# Designing a helical minibinder against MqsR

The target, the mRNA interferase MqsR: MEKGTPHCKLPVVKALVEAGQVRATASAFSGARDLGIDDLDGMCAVVLALTGADFYKSMTTHADHRVWQDVYRGKTPCGDEVYLKLTVIDGVLIVSFKEL

The starting design, a 92-residue minibinder: NFEEEEERLAAILRRFIRRFRRLKAEQGESERVREIEELIKRILRLFIRLLEKFNEGDDSEEQERKIRRLLREIGRLLKELRRRLERLQASQ

Computed backbone of the complex, before any changes:
């Protein structure tokens, strides 16, 4: 399923990130390295720079249609476009972080 | 409406977290710092519960009362967080 509004409001996502309640998948780390970002702090900086205009879509997982993931089109400090997918599960999980 | 109030409270929390991170960086670890960290985590758990309530899709008066209680508790804890940050800063 997909929808055109964020499942978790961006200010709440940013509060979680700022409080250190954030992690990322191995896939997200791999994609970040391909974009020249080598740690979680660098990925978090991209999340913290997001605005509502960067929102692309929200979608459910195949494994659980009640779990929503929010997708943003972010930018690295160098200006590269990033497909960033995250969800809120007891904190922020960065699910995907890869070149658009 | 409830989403606007959530956004306002989240913005306040973010300002407090940034202030706390500066103070922690200047003062290092302490019992006061640890207590503030736990209070921030407690507030964040309430935001997650609020997210769950918004996503249940229940428009009943009972659900509205639960949401209002969560928002009030977040507000109350933010006032406590502000006071603790002021005391931490005064101890510099």
């Amino acid at each position: 399923m997909e929808k055109g509004t964020p499942h978790c409001k961006l200010p709440v996502v940013k509060a979680l990130v700022e409080a250190g309640q954030v992690r990322a998948t191995a896939s997200a780390f791999s994609g970040a390295r391909d974009l020249g970002i080598d740690d979680l702090d660098g990925m978090c900086a991209v999340v913290l720079a997001l605005t509502g205009a960067d929102f692309y879509k929200s979608m459910t997982t195949h494994a659980d249609h009640r779990v929503w993931q929010d997708v943003y089109r972010g930018k690295t400090p160098c200006g590269d476009e990033v497909y960033l997918k995250l969800t809120v599960i007891d904190g922020v999980l960065i699910v995907s972080f890869k070149e658009l | 409406n409830f989403e606007e109030e959530e956004e306002r409270l989240a913005a306040i929390l973010r300002r407090f977290i940034r202030r706390f991170r500066r103070l922690k960086a200047e003062q290092g670890e302490s019992e006061r710092v640890r207590e503030i960290e736990e209070l921030i985590k407690r507030i964040l758990r309430l935001f997650i519960r609020l997210l769950e309530k918004f996503n249940e899709g229940d428009d009943s008066e009972e659900q509205e009362r639960k949401i209002r209680r969560l928002l009030r508790e977040i507000g109350r804890l933010l006032k406590e967080l502000r006071r603790r940050l002021e005391r931490l800063q005064a101890s510099q």

The site on MqsR combined a helical stretch (Pro11, Val12, Lys14, Ala15, Leu16, Glu18 and Ala19) with the loop before it, which includes Lys3, His7, Cys8 and Lys9. The target's Gln21, Val88 and Asp90 lay nearby. The binder faced this surface with helices 1 and 2.

Nothing here was measured: every structure and binding outcome is a computed prediction. In each trial, a script altered the best design so far, the incumbent, and the variant was compared with it.

## Along the target's helix

Trial 1 made two changes to the starting design, Leu44Tyr and Leu51Trp. The binder's Leu44 had rested against the target's Ala15 and Leu16, and its Leu51 against His7, Cys8 and Val88. Together they were predicted to impair binding severely, and the variant could not be placed reliably on the target. The larger rings may have crowded the interface, though the pairing hid which mattered.

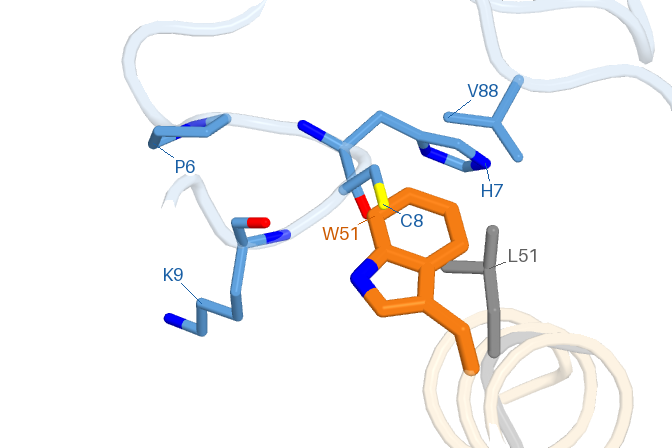
Leu51Trp laid onto the earlier design's pose near the target's His7, Cys8 and Val88, with the old side chain gray, the new one orange and target residues blue. These views use one predicted model apiece and draw its polar contacts as dashes; a bond that most other predictions lack is treated as absent in the text.

Trial 2 tried Leu44Phe alone, again replacing the leucine that met the target's Ala15 and Leu16. Predicted binding fell sharply, with no dependable pose. Phenylalanine is hydrophobic like leucine, so shape was the likelier problem: this spot may lack room for a rigid ring, which would fit the tyrosine result too.

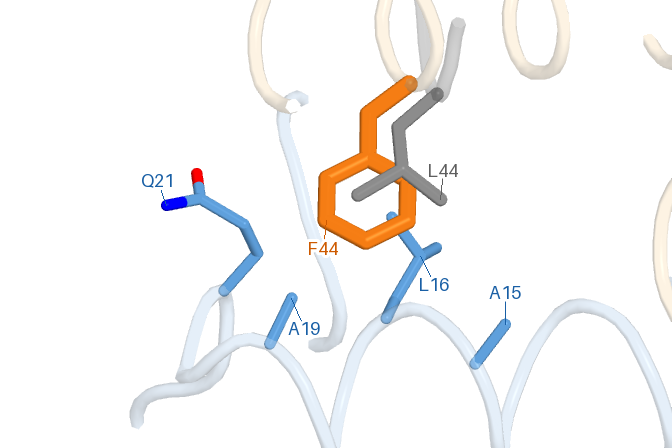
Leu44Phe beside the target's Ala15, Leu16, Ala19 and Gln21.

Trial 3 combined Ala10Leu with Ile17Glu. The binder's Ala10 had touched the target's Pro11 and Val12, while Ile17 lay across Ala15, Glu18 and Ala19. The pair was predicted to impair binding greatly and left the arrangement uncertain. Leucine may have been too long, or glutamate may have been unwelcome beside two alanines and another acid.

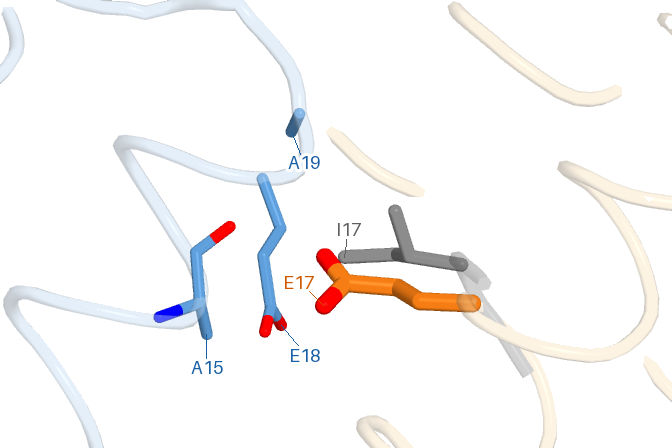
Ile17Glu with the target's Ala15, Glu18 and Ala19.

In trial 4 came Arg18Met and Phe47Tyr. The binder's Arg18 had formed a salt bridge with the target's Glu18, and Phe47 had leaned on Val12. A large predicted loss of binding followed, with no trustworthy complex. Removing a positive charge could have contributed, as could adding a hydroxyl near a nonpolar patch.

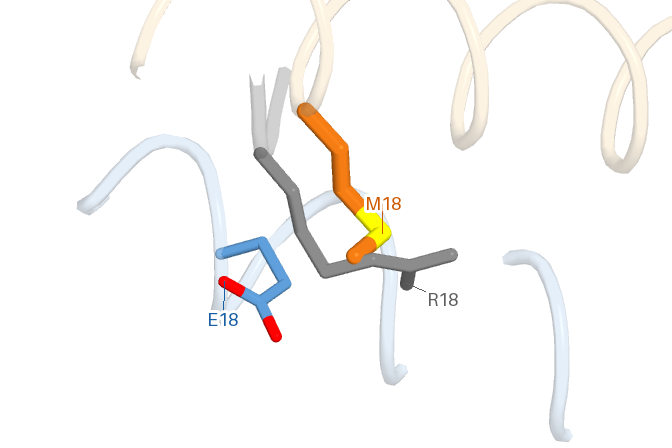
Arg18Met opposite the target's Glu18.

Trial 5 was Ile40Leu, at a binder residue that only grazed the target's Ala19. This was predicted to impair binding heavily, and no convincing pose emerged. So faint a contact did not explain the result.

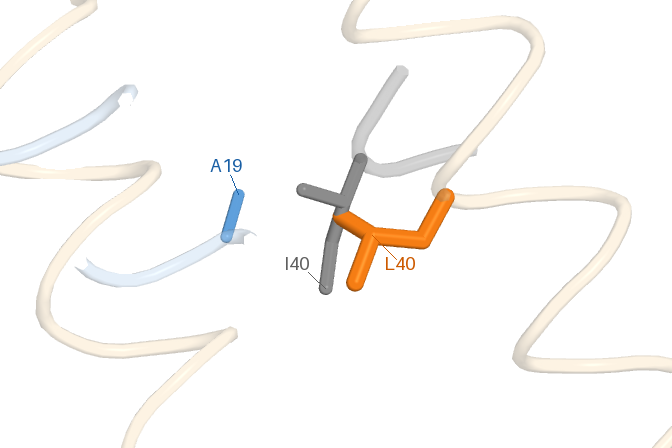
Ile40Leu near the target's Ala19.

Trial 6 made Arg18Asn alone, replacing a salt-bridge partner of the target's Glu18. Predicted binding was far poorer, and the binder's placement was unresolved. Both replacements at this position were neutral, so positive charge near Glu18 may have helped the starting design, although that did not prove the bridge itself essential. The starting design remained the incumbent.

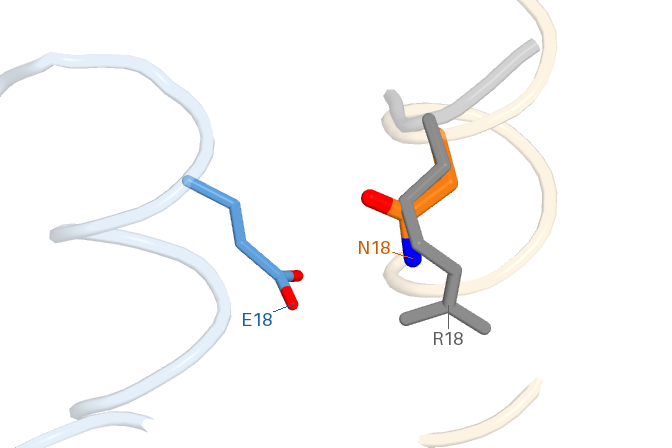
Arg18Asn facing the target's Glu18.

## The N-terminal loop and its surroundings

Trial 7 introduced Asn55Ser on helix 2, where the asparagine had both touched the target's His7 and hydrogen-bonded to it. The change was predicted to improve binding. Serine kept a hydrogen bond to His7 without the wider contact, suggesting that a shorter polar side chain fitted this loop more comfortably. The variant became the incumbent.

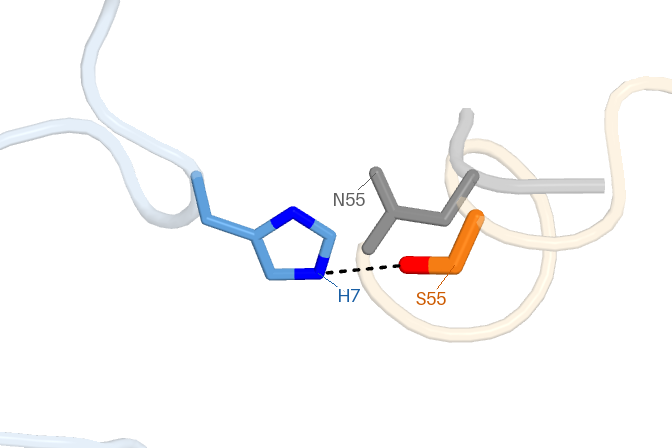
Asn55Ser next to the target's His7.

Trial 8 tested Asn1Ser at the binder's N-terminus, which had no lasting contact with MqsR. Predicted binding was essentially unchanged. Serine also stayed clear of the target, probably leaving it little to influence, and the change was not kept.

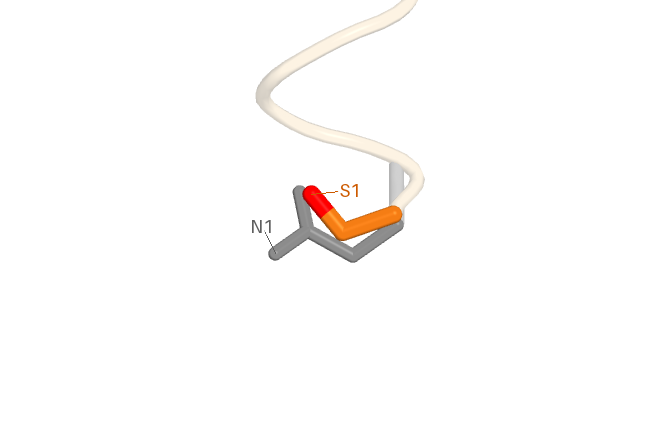
Asn1Ser, with no target residue close enough to be drawn.

With Glu6Pro, trial 9 replaced a helix 1 residue that lay against the target's Val12. It was predicted to impair binding drastically, and the complex could not be modelled with confidence. Proline lacks the backbone NH that helices use for hydrogen bonding, so it may have distorted the helix as well as removing glutamate's charge near the target's Lys9.

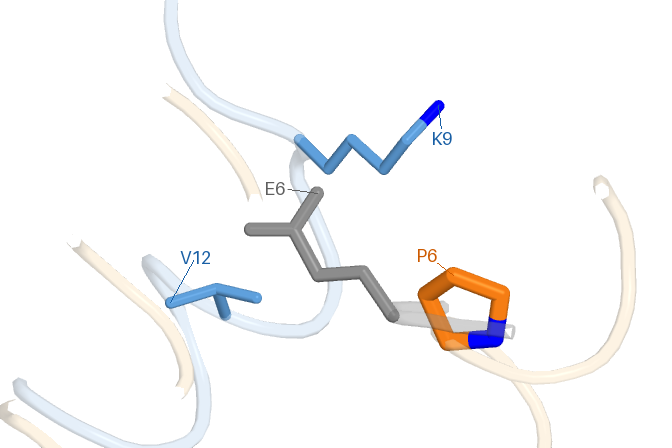
Glu6Pro near the target's Lys9 and Val12.

Trial 10 paired Glu6Arg with Leu51Phe. The binder's Glu6 had met the target's Val12, and Leu51 had met His7, Cys8 and Val88. Binding was predicted to suffer badly, with no reliable pose. Arginine might have repelled the target's Lys9, or the ring might have crowded the loop; the trial could not separate them.

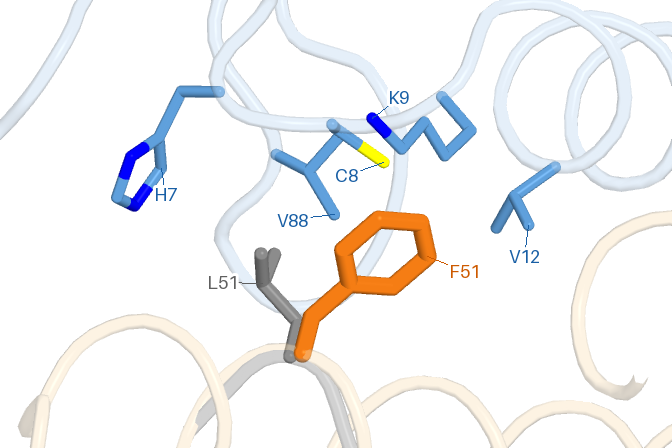
Leu51Phe laid onto the earlier design's pose near the target's His7, Cys8, Lys9 and Val88.

## Light contacts at Gln21 and Ala15

Trial 11 was Lys41Asn, at a binder lysine that just brushed the target's Gln21. It made no appreciable difference to predicted binding. Asparagine did form a hydrogen bond with Gln21, but such bonds at an interface's edge compete with water and may gain little. The incumbent kept its lysine.

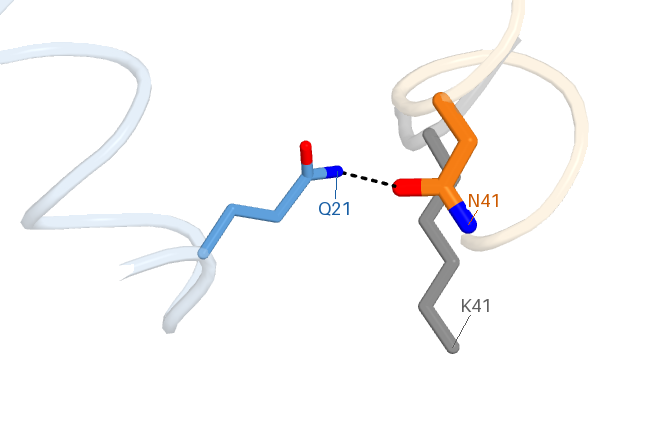
Lys41Asn beside the target's Gln21.

Trial 12 joined Glu6Val to Leu13Ile. The binder's Glu6 had contacted the target's Val12, while Leu13 scarcely reached Ala15. The combination was predicted to impair binding steeply and gave no credible placement. Both new residues branch at the beta carbon, which helices tend to disfavor. Every Glu6 replacement had also removed an acid near the target's Lys9, a possible common cause, though only proline was tested alone.

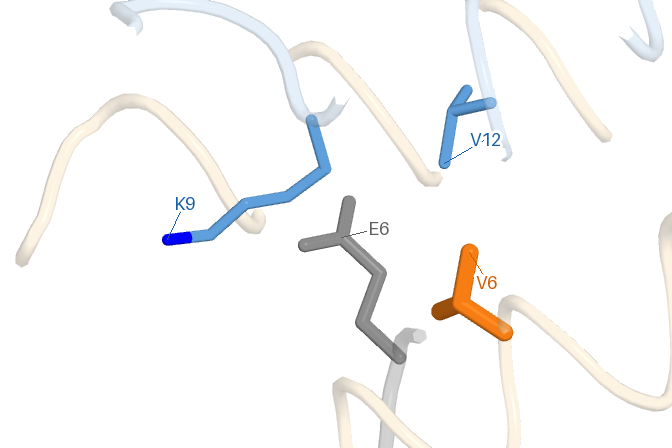
Glu6Val with the target's Lys9 and Val12.

## Helix 2 opposite Cys8 and Lys9

Trial 13 made Leu51Pro, exchanging the leucine that sat against the target's His7, Cys8 and Val88. This was predicted to impair binding, though the variant still had a pose. Proline made only glancing contact with the target's Lys9. The binder's Glu6 left Val12 and took over the Lys9 salt bridge from Glu3, while its Glu52 paired with the target's Lys3. Those gains apparently could not offset the lost contacts and possible strain in helix 2.

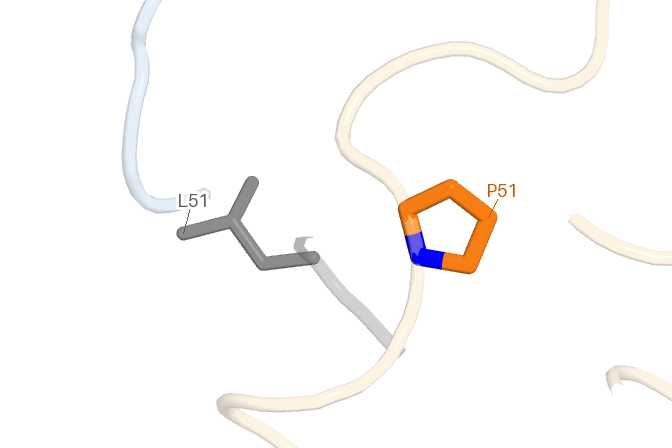
Leu51Pro with the old binder laid onto the new pose, and no target residue close enough to be drawn.

Trial 14 replaced the same leucine, still against the target's His7, Cys8 and Val88, through Leu51Asp. The change was predicted to improve binding greatly. Aspartate nestled against Cys8 and Lys9 and hydrogen-bonded to the backbone of Lys9. Elsewhere, the binder's Lys41 settled against Gln21, Ile48 reached Leu16, and Ser55 gained a hydrogen bond to Lys3. Helix 1 gave up contacts from Glu6 to Val12, Glu7 to Lys9, and Arg14 to Pro11.

A loop can expose backbone NH groups that a short carboxylate is well suited to meet. Leucine, proline and the aromatic side chains could not accept such a bond, which plausibly explained aspartate's advantage. The new incumbent carried Ser55 and Asp51.

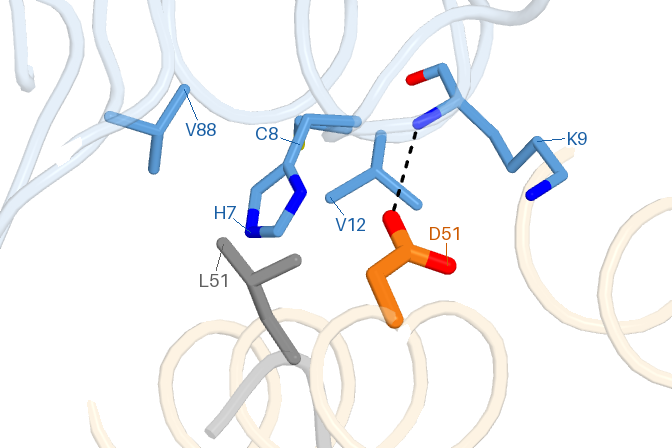
Leu51Asp among the target's His7, Cys8, Lys9, Val12 and Val88.

## Helix 3

Trial 15 tried Arg84Lys, at a binder position with no persistent target contact. Predicted binding stayed about level. Lysine preserved the charge and likewise did not engage MqsR, which probably accounted for the result. It was not carried forward.

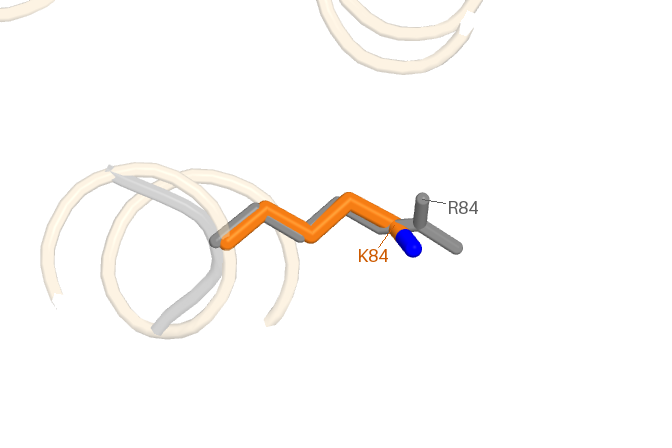
Arg84Lys, with no target residue near enough to be shown.

Trial 16 made Leu77Asp, at another binder residue that did not steadily touch the target. The prediction showed little change in binding, and the incumbent stood. Aspartate made no stable contact either, so the interface seemed indifferent, although this did not establish that the binder would fold equally well.

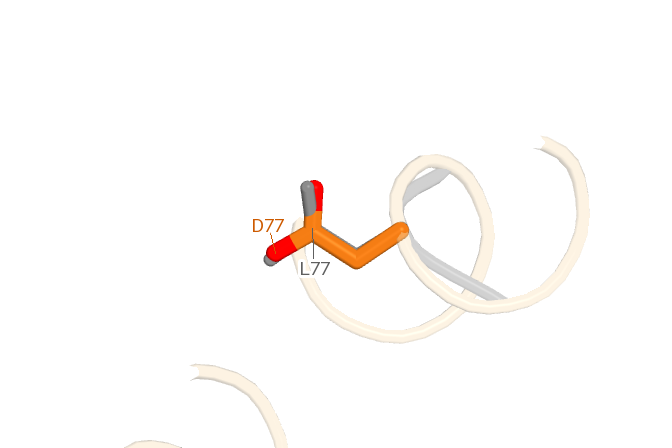
Leu77Asp, with no target residue within drawing range.

## Helix 1 opposite Lys9, Pro11 and Val12

Trial 17 combined Glu3His and Ala10Val. In the incumbent, Glu3 formed a salt bridge with the target's Lys9, and Ala10 touched Pro11. Together the changes were predicted to improve binding. His3 hydrogen-bonded to Lys9, the binder's Glu6 picked up the salt bridge, and Val10 covered both Pro11 and Val12. The binder's Arg18 lost its bridge to the target's Glu18, while Arg14 kept its own but lay less closely against that residue.

Valine may have filled out the nonpolar patch while histidine and glutamate shared the lysine, but neither change was tested alone. Both were kept.

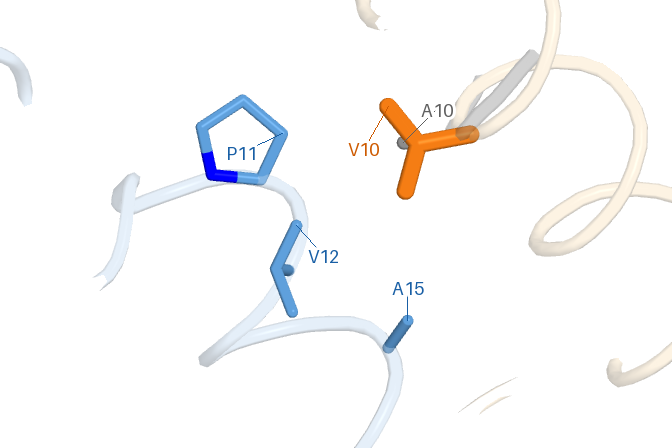
Ala10Val beside the target's Pro11, Val12 and Ala15.

## The interface as a whole

The best design overall carried Glu3His, Ala10Val, Leu51Asp and Asn55Ser. It was predicted to bind far better than the starting design, with a confidently modelled interface.

Its sequence: NFHEEEERLVAILRRFIRRFRRLKAEQGESERVREIEELIKRILRLFIRLDEKFSEGDDSEEQERKIRRLLREIGRLLKELRRRLERLQASQ

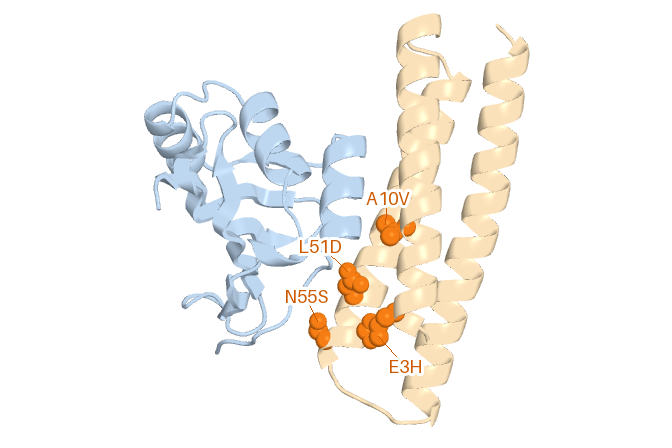
The whole final complex, with the target pale blue, the binder pale orange and side chains that differ from the start as orange spheres.

Against the target's N-terminal loop, the predictions favored short polar side chains: aspartate at binder position 51 to meet the Lys9 backbone, and serine at 55 to hydrogen-bond with His7 and Lys3. They also favored keeping Glu6 near Lys9, with His3 supported only in combination with Val10.

Along the target's helix, the favored surface was nonpolar and closely fitted. The binder's Val10 and Phe47 covered Val12, Ile17 and Leu44 covered Ala15, and Ile48 reached Leu16 and Val88. The target's Glu18 was met by arginines, with Arg14 forming a salt bridge and Arg21 bonding to its backbone.

The predictions argued against a ring at binder position 44, proline at 6 or 51, and leucine at 40. They also favored retaining Arg18, even though its bridge was absent from the final model. Rings at 51 and an acid at 17 looked risky but were tested only alongside other changes, while the changes tried at the N-terminus and on helix 3 offered no predicted gain.